# Changing a nanobody against a peptidase M15A domain protein

The target is a peptidase M15A C-terminal domain-containing protein from Synergistaceae.

Target sequence: MADLRRFKCRCCGECRMDPRYLKLFDALEDRWGPLRVTSGYRCQRHNRAVGGVAHSLHTKGLAADVACVKARQPELGEMAKALGFNQVVLYPMRGFVHLGVKT

Starting nanobody, numbered sequentially like the target: QVQLQESGGGLVQPGGSLRLSCAASGRTSSRSIMSWFRQAPGKEREFVAVADSRKKTTFYADSVQGRFTVSRDDAKNTVYLQMNSLKPEDTAVYYCAILGLGGYVPFYIYWGQGTQVTVSA

The two are predicted to dock like this:
């Protein structure tokens, strides 16, 4: 439970993360080192408030955004893809990487 | 450097089985992550399965969950993909990948040449 708190929705505190996603995220952190989650689960209300699309993986507990400096984002992205993340989007000027799993 | 050699592909009827092998040679580690990907004609390469030796865990794409099993023989630096209950949509070139540790971060990926799997009546 303590390791789930960083994935909580910022507006309501719910944390509906998919257990398989969490297993994959743990594998990534095991190889990469600690990751700071900047956005995890989003409830529908919060997702709308931040301009998220209606089918955002964040609303399904299948995505998280993690802080990552521009210079390291390509490396993190490639490692994530090789582990099974299939929606990986780099935001070099905003300092984070989106790590998602589409089903 | 690391070299990967896939084998075990072929033609099989729907419902059949195949076992793929991928042998790694060169500078490898029991801590390396070995994964399977596949690419059907005209489609992007997609993740299939991963064997993470450090966590002793496996992960599968939803499309193959329950039908495919990945395993690893660290002594032989070889990863296997047991593919059961094969469907025509499993037809693809299957690639092995290894996530190597270059002594520290930065990280790198090595890819095999691929092995063709065809599922056809």
């Amino acid at each position: 439970m303590a390791d789930l708190r960083r994935f909580k929705c910022r507006c309501c505190g719910e944390c509906r993360m998919d257990p398989r996603y969490l297993k994959l995220f743990d594998a990534l952190e095991d190889r990469w080192g600690p990751l700071r989650v900047t956005s995890g689960y989003r409830c529908q209300r919060h997702n709308r408030a931040v301009g998220g699309v209606a089918h955002s993986l964040h609303t399904k507990g299948l995505a998280a955004d993690v802080a990552c400096v521009k210079a390291r984002q390509p490396e993190l992205g490639e490692m994530a893809k090789a582990l099974g993340f299939n929606q990986v989007v780099l935001y070099p000027m905003r300092g984070f990487v989106h790590l998602g799993v589409k089903t | 450097q690391v070299q990967l050699q896939e084998s075990g592909g072929g033609l099989v009827q729907p419902g059949g089985s195949l076992r793929l092998s991928c042998a790694a040679s060169g500078r490898t580690s029991s801590r390396s992550i070995m994964s399977w990907f596949r690419q059907a004609p005209g489609k992007e390469r997609e993740f299939v399965a991963v064997a993470d030796s450090r966590k002793k865990t496996t992960f599968y794409a939803d499309s193959v969950q329950g039908r495919f099993t990945v395993s690893r023989d660290d002594a032989k630096n070889t990863v296997y993909l047991q593919m059961n209950s094969l469907k025509p949509e499993d037809t693809a070139v299957y690639y092995c990948a290894i996530l190597g540790l270059g002594g520290y971060v930065p990280f790198y990926i090595y890819w095999g040449q691929g092995t063709q799997v065809t599922v056809s009546a």

All structures and outcomes described here are computed predictions about the interface, not measurements.

## R31F + F59Y

The binder's R31 makes a backbone hydrogen bond to the target's R31, and its F59 rests on target R20 and L24. What does R31F + F59Y do?

Predicted binding is reduced, so the starting design remains the reference, the best so far. The variant cannot be placed reliably on the target, leaving the cause open.

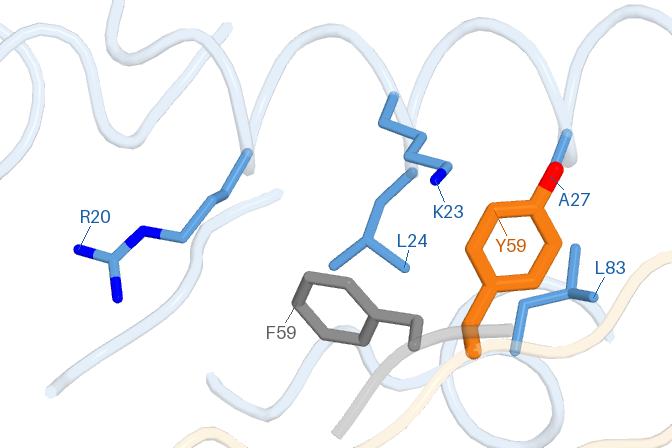
F59Y near target R20, K23 and L24, with the old side chain gray, the new one orange and target residues blue. Each close-up shows one of several predicted models, with close polar atoms joined by dashes; the text follows the consensus of the predictions, so the two can differ.

## I33E + T57E

Binder I33 lies against target R31 and L83, while T57 has no steady partner. How does I33E + T57E fare?

It ranks lower and has no dependable pose. Burying a charge beside target L83 may be costly, though this step does not separate the changes.

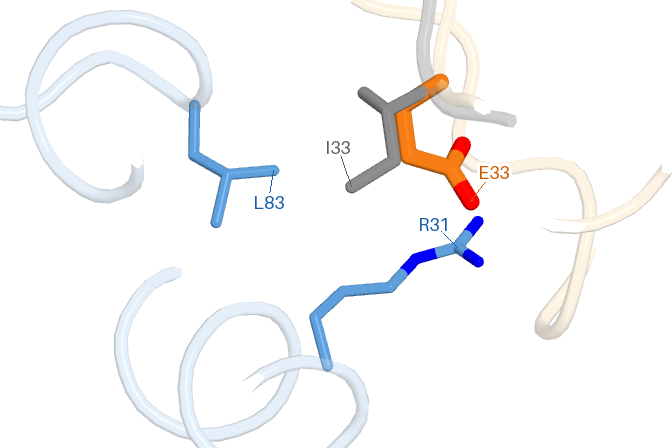
I33E overlaid on the reference pose, beside target R31 and L83.

## F59L + L99I

Binder F59 touches target R20 and L24, and L99 in CDR3 touches target M79 and A82. What follows from F59L + L99I?

Predicted affinity falls, and the binding mode is uncertain. Both side chains remain hydrophobic, so size or shape may matter at either site.

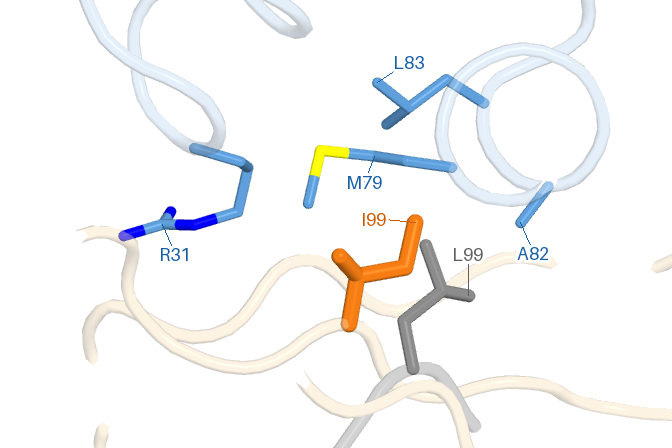
L99I near target M79, A82 and L83.

## F107R + I109N

In CDR3, F107 covers target E75 and M79, and I109 meets target E78 and A82. What is the effect of F107R + I109N?

The pair is predicted to be deleterious, and no clear pose emerges. Polar replacements probably suit the nonpolar parts of this target helix poorly.

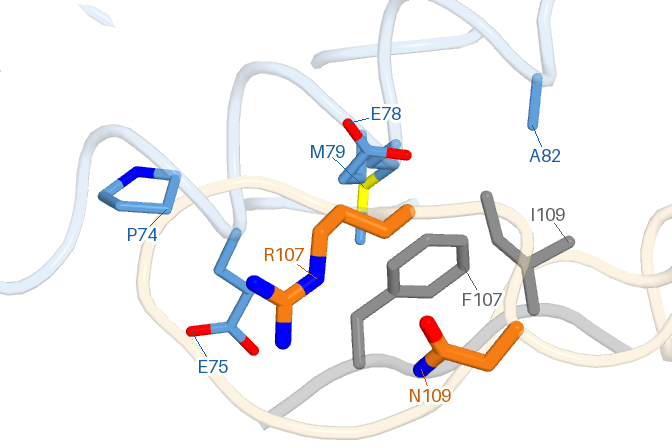
F107R + I109N overlaid on the reference pose, near target E75, E78, M79 and A82.

## L99N + F107I

Binder L99 and F107 both lean on target M79. Where does L99N + F107I rank?

It ranks lower than the reference, without a trustworthy placement. An amide and a smaller hydrophobic group may leave the methionine less well covered.

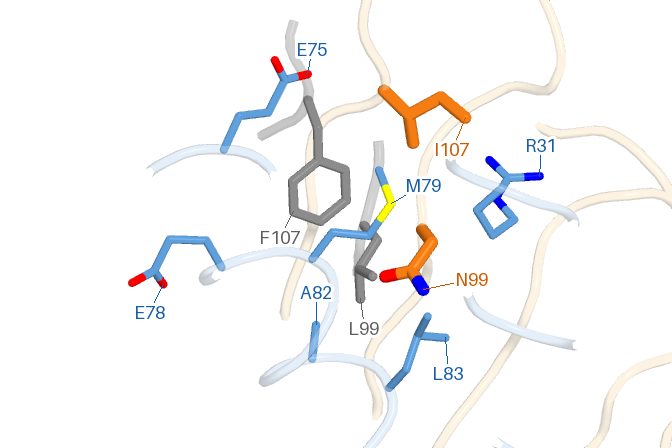
L99N + F107I near target E75, M79 and A82.

## K55Y + I109L

K55 in CDR2 forms a salt bridge with target D26 and touches D30, while binder I109 contacts target E78 and A82. What happens with K55Y + I109L?

This step is predicted to diminish binding. The new contacts are unresolved, but losing a positive charge beside acidic residues is a plausible cost.

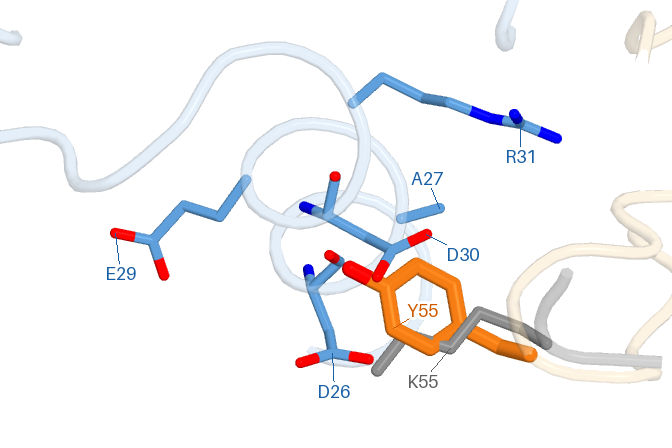
K55Y overlaid on the reference pose, near target D26 and D30.

## S35A + L99F

Binder S35 hydrogen-bonds to the backbone of target A82, a residue that binder L99 also touches. How does S35A + L99F compare?

Predicted binding is reduced, and the pose is in doubt. The missing hydroxyl, crowding by the ring, or both could be responsible.

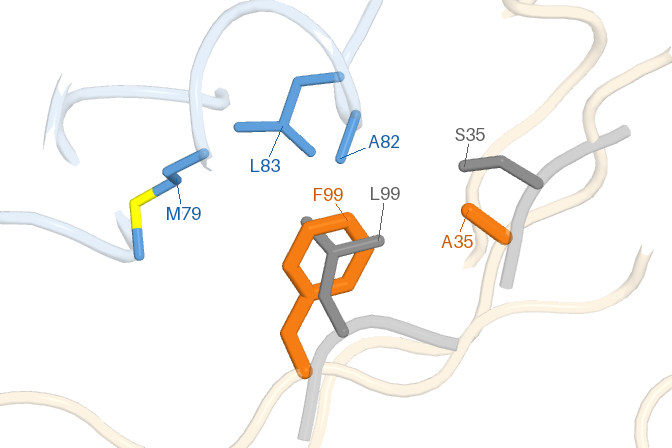
S35A + L99F near target M79, A82 and L83.

## S53A + V105A

Binder S53 only grazes target R31, and V105 brushes target R72 and E75. What comes of S53A + V105A?

Predicted affinity falls, with no reliable pose. Such faint original contacts do not explain the result.

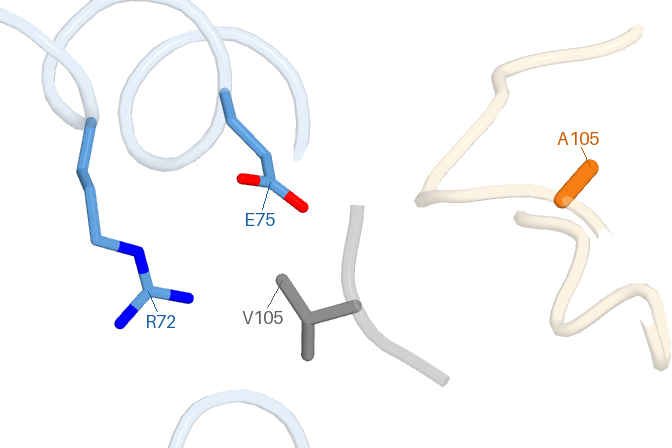
V105A overlaid on the reference pose, near target R72 and E75.

## P106R + F107Y

Binder P106 has no stable contact, while its neighbor F107 sits on target E75 and M79. What does P106R + F107Y do?

Predicted binding is essentially unchanged, and the starting design stays the reference. R106 skims target E75 and Y107 still rests on target M79, suggesting that another aromatic ring can serve here.

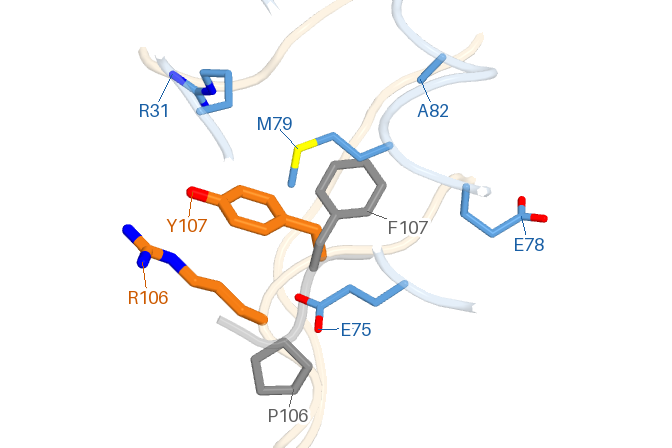
P106R + F107Y near target E75, E78 and M79.

## L101M + P106R

Neither L101 nor P106 in CDR3 engages the target steadily. How does L101M + P106R fare?

It ranks higher and becomes the reference. M101 finds no steady partner, R106 only grazes target E75, and binder L99 loses its contact with target A82. These contacts do not account for the gain.

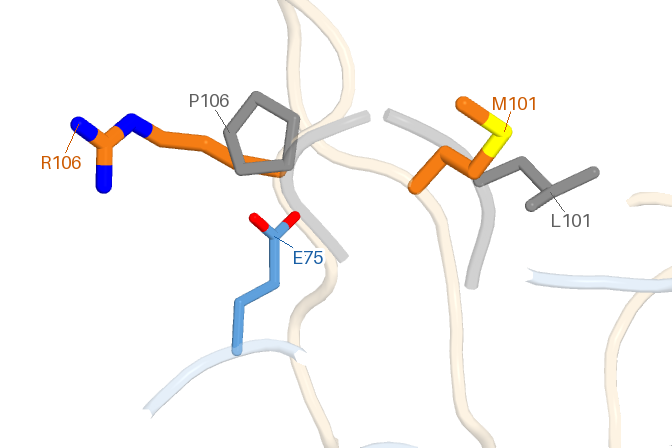
L101M + P106R with target E75.

## R31D + T57R

Binder R31 makes a backbone hydrogen bond to target R31, and binder T57 now touches target K23. What follows from R31D + T57R?

Predicted affinity rises sharply, and both changes are carried forward. D31 forms a salt bridge with target R31, while R57 lies on target A27 and pairs with D30. Binder I33 and D52 gain packing and S53 gains a hydrogen bond, although R54 and K55 lose their salt bridges.

Each change brings an opposite charge to a charged target residue, which probably helps, but neither can be credited alone.

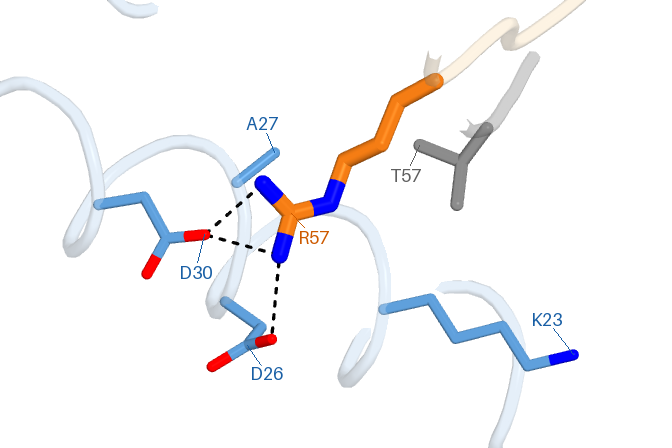
T57R near target K23, D26, A27 and D30.

## I33Q + F107N

Binder I33 now nestles among target R31, A82 and L83. Binder F107 touches target W32, E75 and M79, with a backbone hydrogen bond to E75. What is the effect of I33Q + F107N?

Predicted binding is greatly reduced, and no dependable pose remains. Amides are likely poor substitutes on these largely nonpolar surfaces.

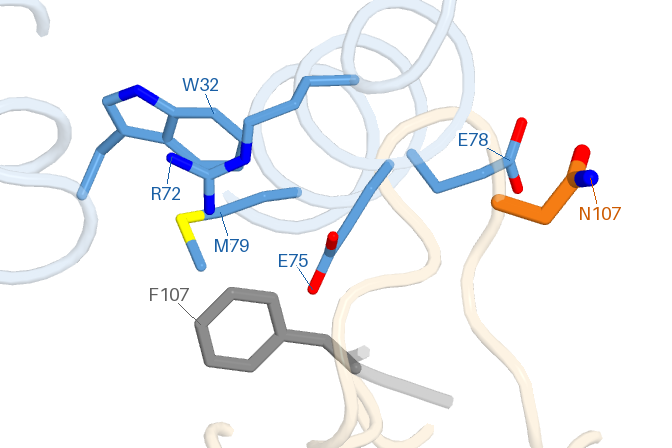
F107N overlaid on the reference pose, near target W32, E75 and M79.

## D31R + S35R

Binder D31 pairs with target R31, and S35 bonds to the backbone of target A82. Where does D31R + S35R rank?

It ranks far lower, with its placement unresolved. Restoring arginine at binder position 31 removes a favorable charge pairing, and arginine at 35 may be too bulky for the serine's space.

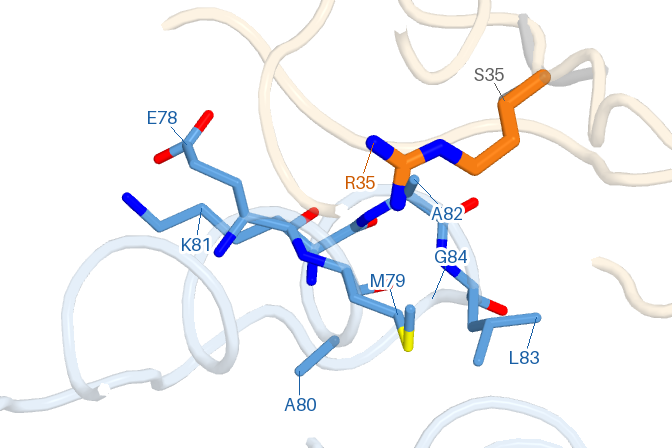
S35R overlaid on the reference pose, near target K81, A82 and L83.

## F107T + I109K

Binder F107 lies against target W32, E75 and M79, and I109 against target E78. What happens with F107T + I109K?

The pair is predicted to be strongly deleterious and yields no clear pose. Any attraction between the lysine and target E78 may be outweighed by losing the ring.

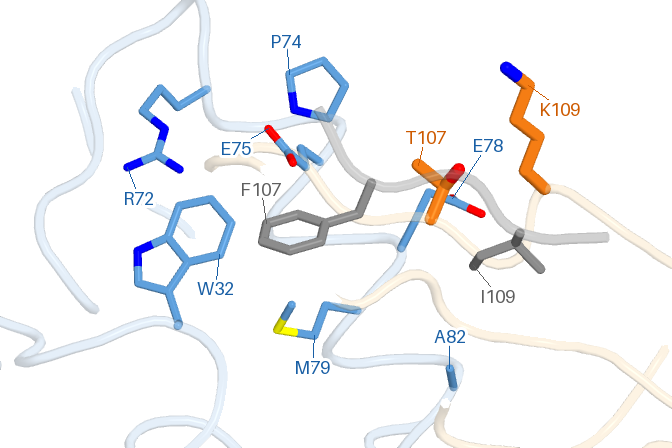
F107T + I109K overlaid on the reference pose, near target W32, E75, E78 and M79.

## G103S + I109H

Binder G103 has no regular partner, while I109 touches target E78. How does G103S + I109H compare?

It is predicted to boost binding and becomes the reference. H109 keeps the contact with target E78, and S103 remains unengaged. Binder F37 gains target A82 and L99 gains target E78, while F107 loses its hydrogen bond and its packing on target W32 and M79. CDR3 may settle differently, but the contacts offer no clear explanation.

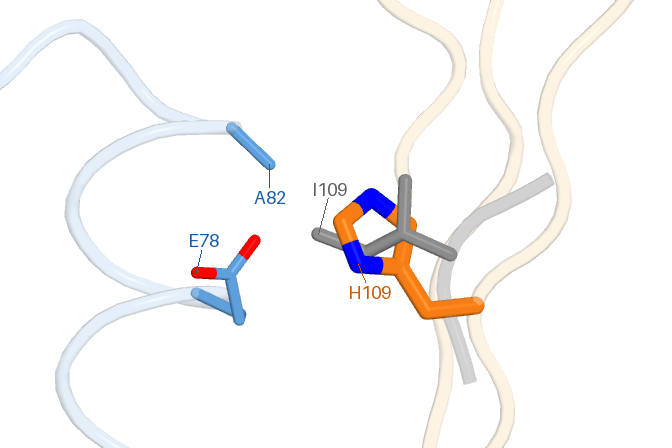
I109H near target E78 and A82.

## I33L + F59R

Binder I33 contacts target R31, A82 and L83, while F59 now covers target K23, L24 and A27. What comes of I33L + F59R?

Predicted affinity falls steeply. L33 loses target A82, and R59 lies at a different site, touching target L83 and G84 and hydrogen-bonding to the backbone of K81 and A82. Binder F37, D52 and L99 lose packing, though F107 regains target W32. The new bonds apparently fail to compensate for a shifted interface.

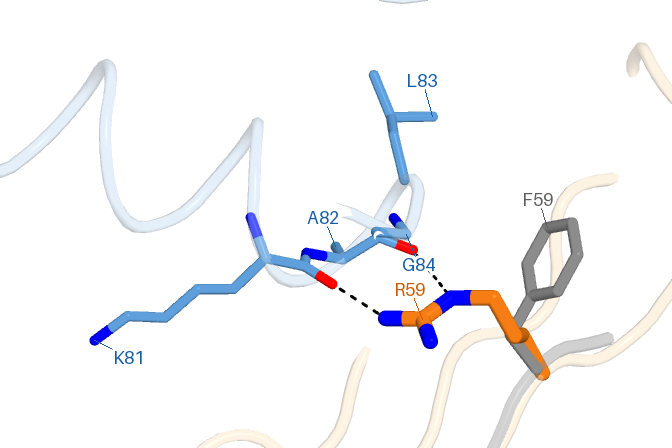
F59R near target K81, A82, L83 and G84, with the old binder overlaid on the new pose.

## I33L + F59M

Again, binder I33 sits among target R31, A82 and L83, and F59 on target K23, L24 and A27. What does I33L + F59M do?

It is predicted to be about neutral, so the reference stands. L33 again loses target A82, while M59 stays on target L24. Since I33L is shared with the previous step, that large loss points to R59, whose charge probably suits this patch poorly.

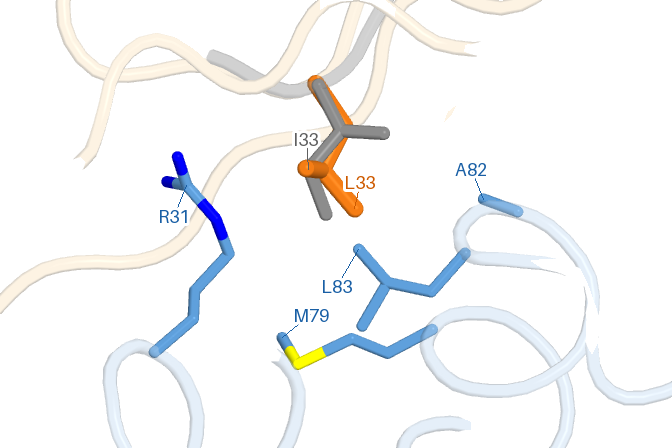
I33L near target R31, A82 and L83.

## What this target wants from a binder

The best design carries R31D + T57R + L101M + G103S + P106R + I109H. It ranks far higher than the start, and its interface is predicted with confidence.

Final sequence: QVQLQESGGGLVQPGGSLRLSCAASGRTSSDSIMSWFRQAPGKEREFVAVADSRKKRTFYADSVQGRFTVSRDDAKNTVYLQMNSLKPEDTAVYYCAILGMGSYVRFYHYWGQGTQVTVSA

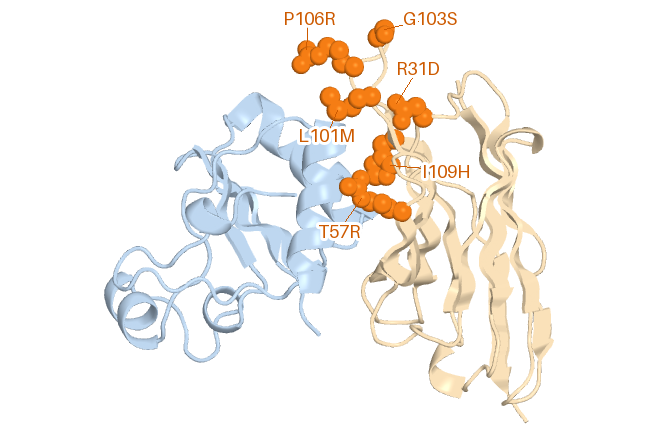
The whole final complex, with the target pale blue, the binder pale orange and side chains that differ from the start as orange spheres.

The predictions favor complementary charges around target D30 and R31. In the final model, binder D31 and D52 pair with the arginine, S53 hydrogen-bonds to it, and K55 and R57 pair with the aspartate. Farther along, binder D62 pairs with target R20.

They also favor hydrophobic cover for target M79, A82 and L83, supplied by binder I33, F37, F47, V50, L99 and, in the final model, M101. Alongside these, the small S35 bonds to the target backbone. Binder position 59 suits phenylalanine, with methionine tolerated alongside I33L. Position 107 suits an aromatic ring, and histidine fits at 109.

The predictions argue against arginine at 59 and, less directly because the changes come in pairs, against polar residues at 33 or 99, nonaromatic residues at 107 and replacing S35. Hydrophobicity alone appears insufficient, since even the conservative F59L + L99I ranks lower.